# Reshaping an antibody against the gp41-1 intein

A tyrosine on one strand of the gp41-1 intein is the only aromatic residue in the site considered here. It belongs to a nonpolar patch of proline, methionine and leucine, beside a more polar loop. An antibody Fv directed at this site was modified in successive mutants, each built on the best design so far. All structures and effects on binding described here came from computation, not experiment.

Target sequence: SGGALDLKTQVQTPQGMKEISNIQVGDLVLSNTGYNEVLNVFPKSKKKSYKITLEDGKEIICSEEHLWPTQTGEMNISGGLKEGMCLYVKEMMLKKILKIEELDERELICIEVSGNHLFYANDILTHN

Starting design: VH: QVQLQESGPGLVAPSQSLSITCTVSGFSLTKYGVNWVRQPPGKGLEWLGMIMMFDFAMYNSALKSRLSISKDNSKSQVFLKMNSLHTDDTARYYCARNYGISMDYWGQGTTLTVSS VL: DIVLTQSPASLSASVGETVTITCRASGNVSDFLAWYQQKQGKSPQLLVYSADDLEDGVPSRFSGSGSGTQYSLKINSLQPEDFGSYYCQHLDVDTLTFGGGTKLEIK

In silico complex, binder last:
């Protein structure tokens, strides 16, 4: 896996929202099916980054290989994820991608979660 | 090695129900959506619906009241059910894998004839 | 819902000619448009995705173009195997739509 998210990405825990960079193994994070347990936290790495902006104003910064559930299946930017495709937000609502912007390299982080390997990041459903 | 194969009853009487199975290989239904598309003889393509990587299905709004799409991820099978068949439902039925906005792999299709 | 209108509905052409098929959308589809070829008795095959990206294995004589509401598929120097039907397709949030098709016949 090469997928990673910005260090300031917000993740919902039973104790409230938490930056992904502060997530530890054993923490619970919200998924579409309830809480999943964090199984691994991988070392930070500097990667080419992209900002995805959704039609409801949500934004998230990820690496090009980070996998996203879409209305048609799992997809990443390197595999052709583009404006006009949809990501899931809470309550499994689809929201259209308005813009994908390439950014300079920045430190990103990857976590692995249990169960279906999905969790909400900035309230957007993502694959670990 | 991506493959999709449709299997259905061939001939069904009006007012009865259709059940067609799409068996897939070379990819996981937990990662890709699958569409159902039909084509009446001599006519164009009509999208029926899709089942997404989750168990959510989306349907052609004109047919939604008669359609049900489901899947069994462990058996690599997608199911199309259609109730209250009319002779207008005579067509070749295809399943096709989503990739991005398009359908990159298609089955060979199976013919359904709705006739007394 | 987006409606896709293809023109012409049918077209006769000779081997070696260059032809263009159009697909007009009832609203902006933002280059989320695909083209399929269907030969007689066969399943459709993807030719072009995202308006102008050629699927692997498709001959370079095929090209897609367009933006907004107006899209085209161009076939340079027609070959005998190019005759058949062509469909455009759009996927919006929860609805997939095909154009009515263009039948390309040998003259």
């Amino acid at each position: 896996s090469g997928g990673a998210l910005d260090l300031k990405t917000q993740v919902q825990t039973p104790q409230g929202m938490k930056e992904i960079s502060n997530i530890q193994v054993g923490d619970l994070v919200l998924s579409n099916t309830g809480y999943n347990e964090v199984l691994n936290v991988f070392p930070k790495s500097k990667k080419k980054s992209y900002k995805i902006t959704l039609e409801d104003g949500k934004e998230i910064i990820c690496s090009e290989e980070h996998l996203w559930p879409t209305q048609t299946g799992e997809m990443n930017i390197s595999g052709g994820l583009k404006e006009g495709m949809c990501l899931y937000v809470k309550e499994m609502m689809l929201k259209k991608i308005l813009k994908i912007e390439e950014l300079d390299e920045r430190e990103l982080i990857c976590i692995e979660v249990s169960g279906n390997h999905l969790f909400y990041a900035n309230d957007i459903l993502t694959h670990n | 090695q991506v493959q999709l194969q449709e299997s259905g009853p061939g001939l069904v009487a009006p007012s009865q129900s259709l059940s067609i199975t799409c068996t897939v290989s070379g990819f996981s239904l937990t990662k890709y959506g699958v569409n159902w598309v039909r084509q009446p003889p001599g006519k164009g393509l009509e999208w029926l619906g899709m089942i997404m990587m989750f168990d959510f299905a989306m349907y052609n709004s004109a047919l939604k009241s008669r359609l049900s799409i489901s899947k069994d991820n462990s058996k690599s099978q997608v199911f199309l059910k259609m109730n209250s068949l009319h002779t207008d439902d005579t067509a070749r039925y295809y399943c096709a894998r989503n990739y991005g906005i398009s359908m990159d792999y298609w089955g060979q299709g199976t013919t359904l004839t709705v006739s007394s | 819902d987006i409606v896709l209108t293809q023109s012409p509905a049918s077209l006769s052409a000779s081997v070696g000619e260059t032809v263009t098929i159009t697909c007009r959308a009832s609203g902006n589809v933002s280059d989320f448009l695909a083209w399929y070829q269907q030969k007689q008795g066969k399943s459709p095959q993807l030719l072009v995705y995202s308006a102008d990206d050629l699927e692997d294995g498709v001959p370079s004589r095929f090209s897609g173009s367009g933006s907004g509401t107006q899209y085209s598929l161009k076939i340079n120097s027609l070959q005998p195997e190019d005759f058949g039907s062509y469909y455009c397709q759009h996927l919006d949030v929860d609805t997939l739509t095909f154009g009515g098709g263009t039948k390309l016949e040998i003259k």

Residues are numbered sequentially along each chain, not by an antibody scheme, and the binder's are labelled heavy or light. In the starting model, heavy CDR-H2 covered the patch around the tyrosine, target Y88. CDR-H1 and CDR-H3 met the target loop from T72 to M75, while the light chain reached target Q71, K82 to G84, C86, L94 and K96.

## 1. Heavy F54->Y/F56->L

By the model's reckoning, the heavy F54->Y/F56->L mutant was a far weaker binder than the starting design, which was retained. In CDR-H2, heavy F54 had nestled among target P69, Y88, M92, L118 and L125, while heavy F56 rested on target M92. The mutant could not be placed reliably. Burying a hydroxyl in this greasy patch may have been costly, as may losing the neighbouring ring.

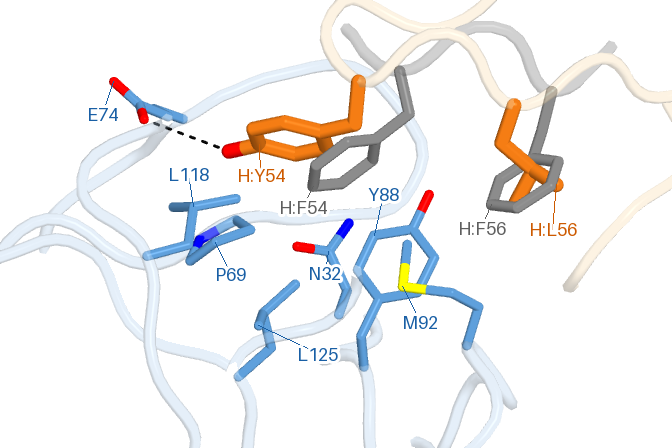
Heavy F54->Y/F56->L near target P69, Y88 and M92, with old side chains gray, new ones orange and target residues blue. Dashes in these pictures mark polar contacts in a single prediction; the description keeps to bonds found in a majority of the models.

## 2. Heavy Y99->F/G100->L

According to the structural model, heavy Y99->F/G100->L in CDR-H3 decreased binding, and the pair was dropped. Heavy Y99 had touched target M75 and hydrogen-bonded to the backbone of target G79; phenylalanine, lacking the hydroxyl, held no consistent contact. Heavy L100 kept the backbone bond to target T72 and reached M75, but contacts elsewhere with target Q71, K82 and M85 disappeared.

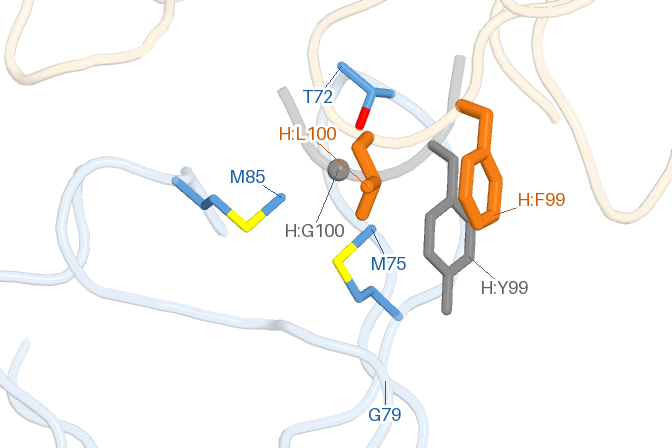
Heavy Y99->F/G100->L beside target T72, M75, G79 and M85.

## 3. Heavy M53->I/N98->S/G100->H

Set against the starting design, heavy M53->I/N98->S/G100->H was predicted to bind better, and it became the best design so far. Heavy H100 preserved the backbone bond to target T72 and laid its ring against target M75, G80 and M85. Heavy S98 still touched target T72, and heavy I53 in CDR-H2 kept target P69 and G73 but released E74.

The added packing plausibly outweighed the loss of heavy K31's salt bridge to target E74 and heavy I101's packing against target M85, though no substitution was tested separately.

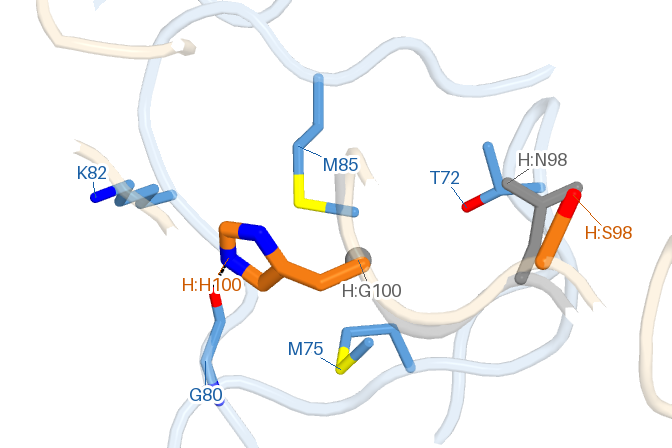
Heavy N98->S/G100->H with target T72, M75, G80 and M85.

## 4. Heavy K31->R/light L91->I

The model rated heavy K31->R/light L91->I a much weaker binder than the best design so far, so it was discarded. In CDR-H1, arginine kept the backbone bond to target E74 and replaced lysine's packing there with a salt bridge. In CDR-L3, light L91 had leaned on target Q71, whereas the beta-branched isoleucine only grazed target T72. An added charge pair was no guarantee of a predicted gain.

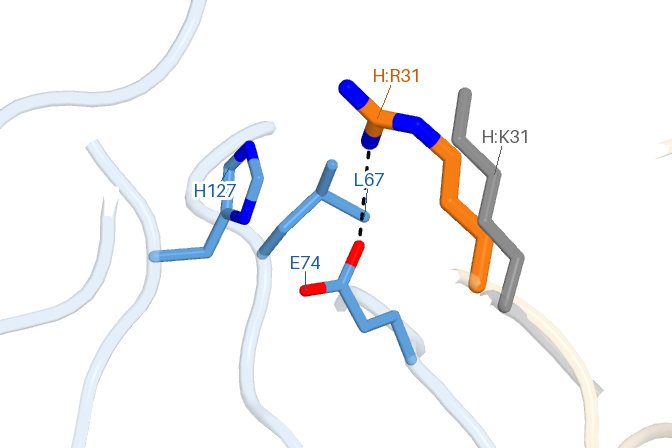
Heavy K31->R near target L67, E74 and H127.

## 5. Heavy M58->Q/light S50->Q/light D92->Q

In the model, heavy M58->Q/light S50->Q/light D92->Q left binding essentially unaffected and was not adopted. Heavy Q58 hydrogen-bonded to target Q71, which methionine had hardly reached. Light Q50 in CDR-L2 exchanged a hydrogen bond to target K82 for packing, and light Q92 traded a salt bridge with target K96 for a backbone bond to target Q71. Gains and losses may have cancelled.

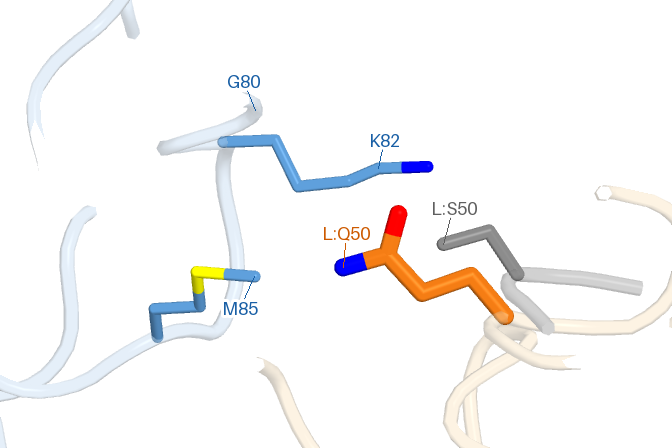
Light S50->Q beside target G80, K82 and M85.

## 6. Heavy F56->Y/light F32->Y

Compared with the best design so far, heavy F56->Y/light F32->Y was predicted to be far worse and was set aside. Heavy Y56 still rested on target M92. In CDR-L1, light Y32 shifted its packing from target M85 toward K82 and hydrogen-bonded to the backbone of target E83 and G84. These contacts do not explain the drop, although stripping water from hydroxyls can cost more than new bonds repay.

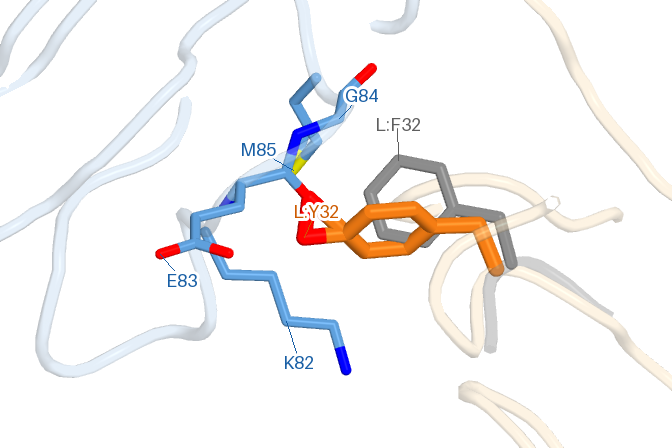
Light F32->Y against target K82, E83, G84 and M85.

## 7. Heavy F54->K/light V93->I

By the model's estimate, heavy F54->K/light V93->I was a far weaker binder, and neither substitution was kept. No trustworthy pose emerged. Lysine put a charge where heavy F54 had filled the nonpolar patch, a likely penalty. Isoleucine also added bulk where light V93 had fitted against target C86 and L94, so the cause remained uncertain.

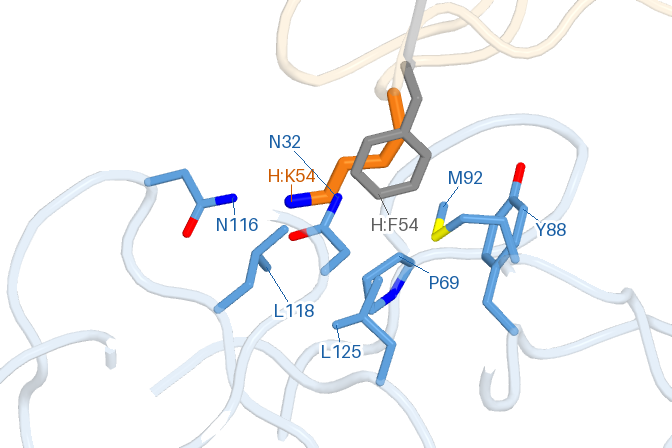
Heavy F54->K, laid onto the earlier design's pose, among target P69, Y88, M92, L118 and L125.

## 8. Heavy M50->L/S98->T/Y99->H

Heavy M50->L/S98->T/Y99->H sharply decreased modelled binding and was rejected. Heavy position 50 in CDR-H2 remained a marginal contact. Heavy T98 added a hydrogen bond to the backbone of target T72, but heavy H99 lost tyrosine's hold on target M75. Contacts with target E74 grew, while heavy G33 lost its backbone bond to target T72 and heavy F56 left target M92, suggesting that the loops had settled differently.

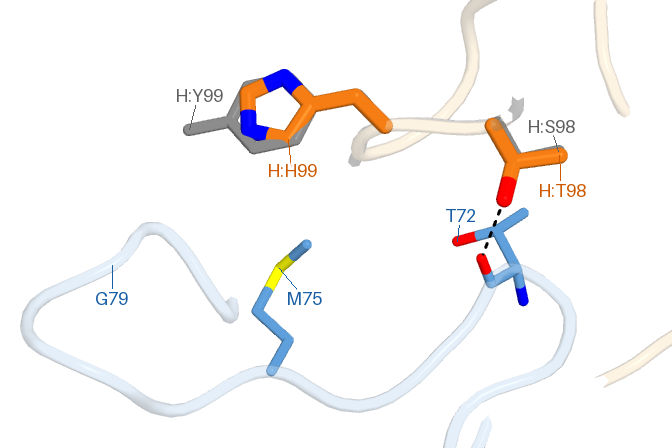
Heavy S98->T/Y99->H with target T72, M75 and G79.

## 9. Heavy K31->I/G33->L

Relative to the best design so far, heavy K31->I/G33->L was computed to be far worse and went no further. These CDR-H1 positions had bonded backbone to backbone with target E74 and T72, respectively. The model found no dependable placement for the mutant. Main-chain pairing needs a close approach, which the branched side chains may have obstructed.

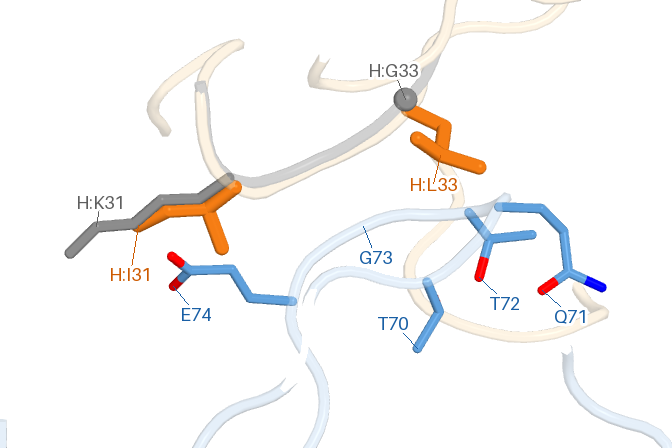
Heavy K31->I/G33->L, laid onto the earlier design's pose, along target T70 to E74.

## 10. Heavy K31->N/heavy M50->Q/light L91->T

The model judged heavy K31->N/heavy M50->Q/light L91->T a much weaker binder, and it too was dropped. Heavy K31 had lain against target E74 and light L91 against target Q71, while heavy M50 skimmed target Q71 and T72. With the new pose uncertain, contacts could not show which of these polar replacements mattered.

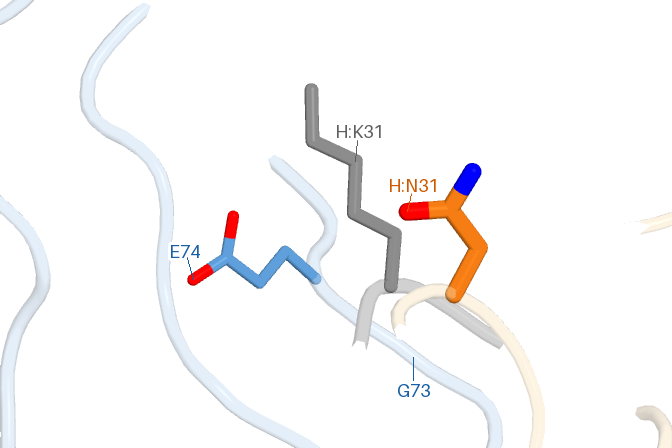
Heavy K31->N beside target G73 and E74.

## 11. Heavy F54->L/heavy F56->V/light D92->F

According to the model, heavy F54->L/heavy F56->V/light D92->F greatly decreased binding and was not carried forward. Heavy L54 kept target Y88 and M92 but no longer reached P69, L118 or L125, and heavy V56 only brushed target M92. Light F92 gave up the salt bridge to target K96 without a lasting replacement. The shrunken CDR-H2 footprint suggested that the patch needed size and shape as well as hydrophobicity.

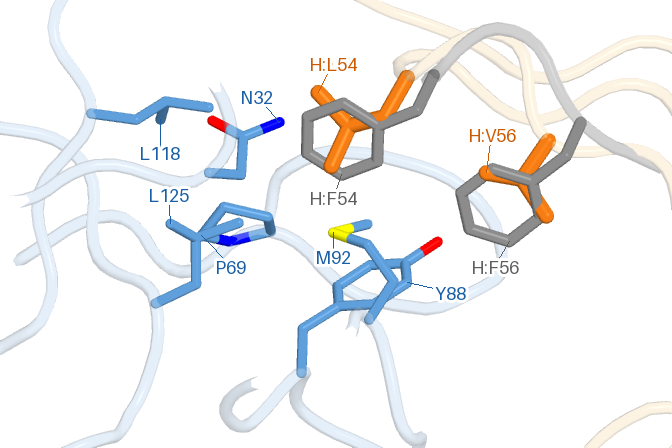
Heavy F54->L/F56->V among target P69, Y88, M92, L118 and L125.

## 12. Heavy G33->N

Against the best design so far, heavy G33->N was predicted to be far worse, and this mutant was discarded. Glycine had paired its backbone with that of target T72, and the asparagine version yielded no reliable complex. Glycine allows tight approaches and unusual backbone angles, so in these surroundings a side chain may have been hard to accommodate.

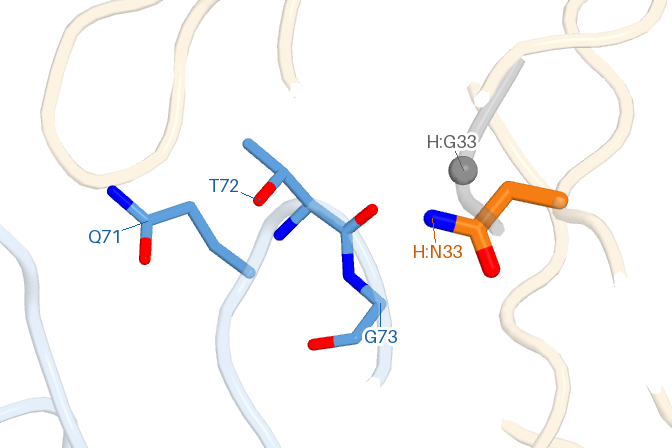
Heavy G33->N near target Q71, T72 and G73.

## 13. Light F32->I/L91->S/V93->F

By the model's reckoning, light F32->I/L91->S/V93->F was a far weaker binder and was left behind. Light F32 had covered target E83 to M85, light L91 had met target Q71, and light V93 had sat against target C86 and L94. The mutant could not be positioned with confidence. Shrinking two side chains while enlarging the third may have spoiled the light chain's fit.

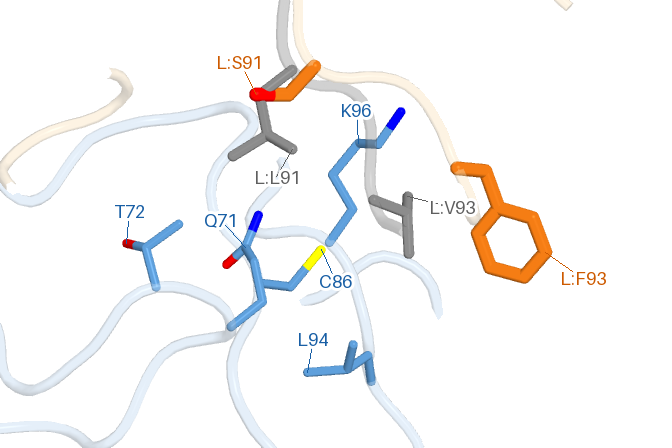
Light L91->S/V93->F, laid onto the earlier design's pose, with target Q71, C86 and L94.

## 14. Heavy G33->N/I101->M

According to the structural model, heavy G33->N/I101->M increased binding, and both substitutions were carried forward. Heavy I101 had scarcely reached target M85; the longer, flexible methionine lay against target Q71, T72 and M85 and bonded to T72 through its backbone. Heavy N33 bonded to the backbone of target Q71 in place of glycine's link to T72. Heavy H100 lost its bond to target T72 and its contact with G80, and light S50 lost its bond to target K82.

Because heavy G33->N alone had fared so badly, the methionine evidently changed its context, perhaps by seating the target loop differently. Methionine without the asparagine was never tested.

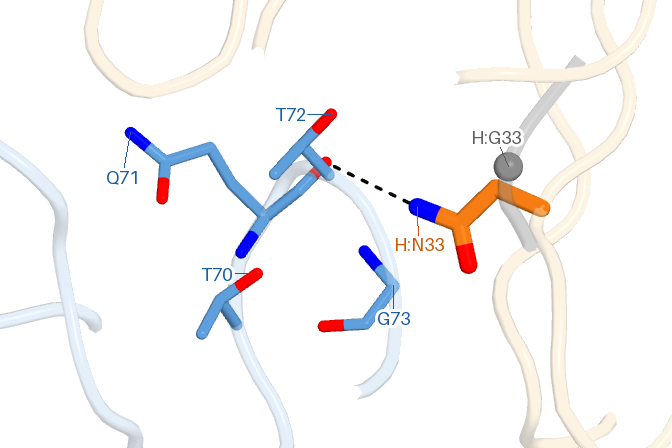
Heavy G33->N alongside target T70, Q71, T72 and G73.

## 15. Heavy M101->H

Set against the new best design so far, heavy M101->H was predicted to be far worse, so methionine stayed. Histidine still touched target T72 and M85 but lost Q71 and the backbone bond to T72. Other heavy-chain contacts with target P69, E74 and M75 vanished, despite gains at target T72, Y88 and K96. A rigid, polar ring probably could not follow methionine's path.

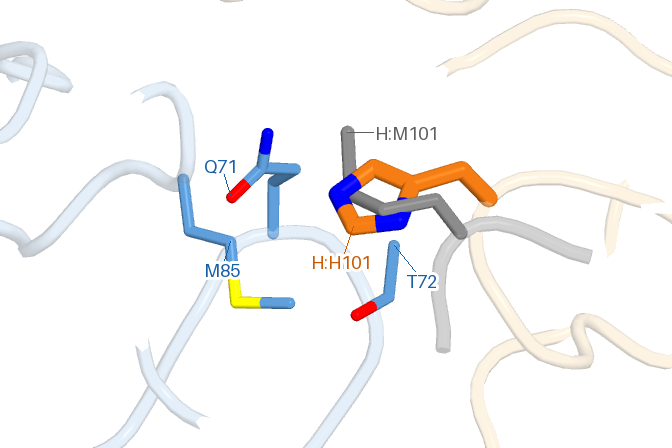
Heavy M101->H with target Q71, T72 and M85.

## 16. Heavy K31->N/F54->I

The model rated heavy K31->N/F54->I a much weaker binder, and the pair was rejected. Heavy N31 retained the backbone bond to target E74 but offered a neutral hydrogen bond where lysine had by now regained a salt bridge. Heavy I54, like leucine earlier, reached only target Y88 and M92. Either loss could have contributed, and added packing between heavy M52 and target Y88 did not compensate.

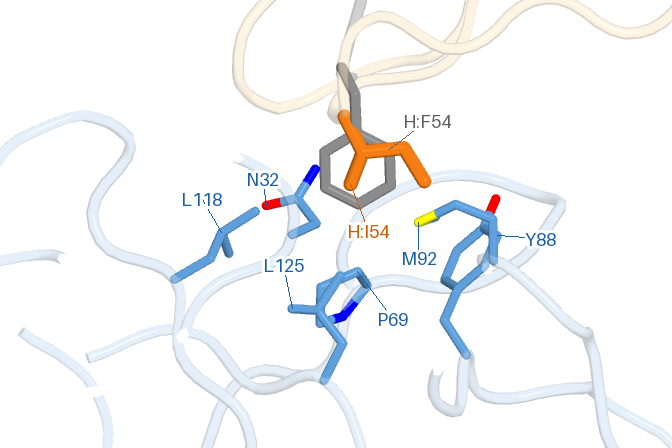
Heavy F54->I among target P69, Y88, M92, L118 and L125.

## 17. Light L91->Q

Light L91->Q increased modelled binding over the best design so far and was kept. Leucine had pressed against target Q71, whereas glutamine only skimmed target Q71 and T72. Elsewhere, heavy K31 recovered packing against target E74, as did heavy H100 against target G80. The local contacts do not explain the gain, which may have come indirectly from better seating of the heavy chain.

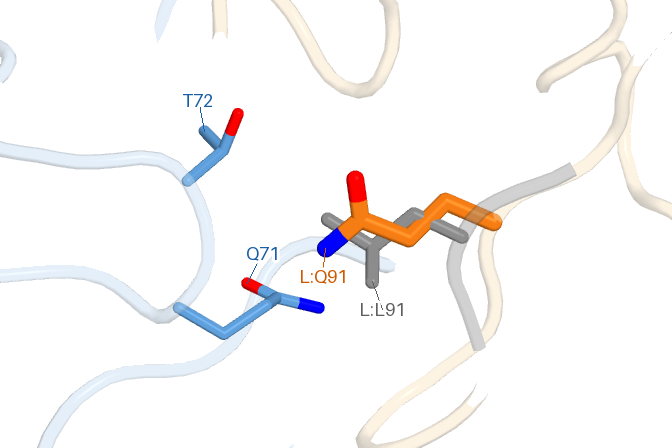
Light L91->Q beside target Q71 and T72.

## The resulting design

Mutant 17 was the best design overall, with a confidently modelled interface and far better predicted binding than the start. It carried heavy G33->N/M53->I/N98->S/G100->H/I101->M and light L91->Q.

Final design: VH: QVQLQESGPGLVAPSQSLSITCTVSGFSLTKYNVNWVRQPPGKGLEWLGMIMIFDFAMYNSALKSRLSISKDNSKSQVFLKMNSLHTDDTARYYCARSYHMSMDYWGQGTTLTVSS VL: DIVLTQSPASLSASVGETVTITCRASGNVSDFLAWYQQKQGKSPQLLVYSADDLEDGVPSRFSGSGSGTQYSLKINSLQPEDFGSYYCQHQDVDTLTFGGGTKLEIK

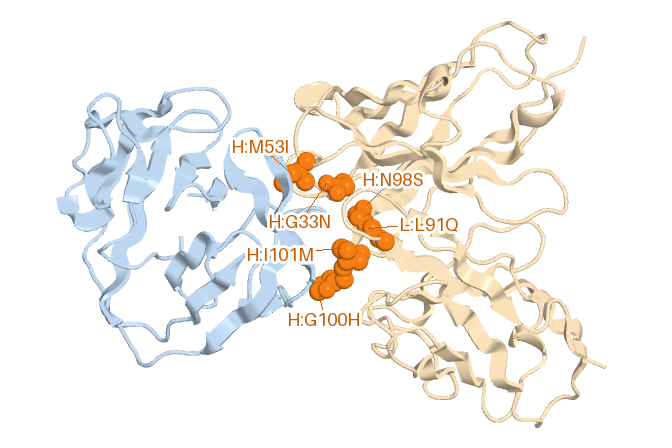
The whole final complex, with the target pale blue, the binder pale orange and side chains that differ from the start as orange spheres.

## What this target wants from a binder

The predictions favored phenylalanine at heavy 54, spanning target P69, Y88, M92, L118 and L125, with heavy F56 beside it. On the light chain, they favored keeping F32 against target K82, G84 and M85, and the compact V93 against target C86 and L94. Every mutant that resized these side chains or added a hydroxyl or charge fared far worse, although each carried several substitutions.

Along the target loop from Q71 to M75, the predictions favored backbone hydrogen bonds supported by packing: heavy K31 at target E74, a histidine ring at heavy 100 against target M75 and G80, and flexible heavy M101 across target Q71 and T72, accompanied by heavy N33. At light 91, polar glutamine was preferred to leucine despite making little direct contact.

The clearest things to avoid were heavy N33 without its methionine partner and histidine at heavy 101. More broadly, the predictions favored preserving nonpolar coverage and a close fit to the target loop over simply adding hydrogen bonds or salt bridges.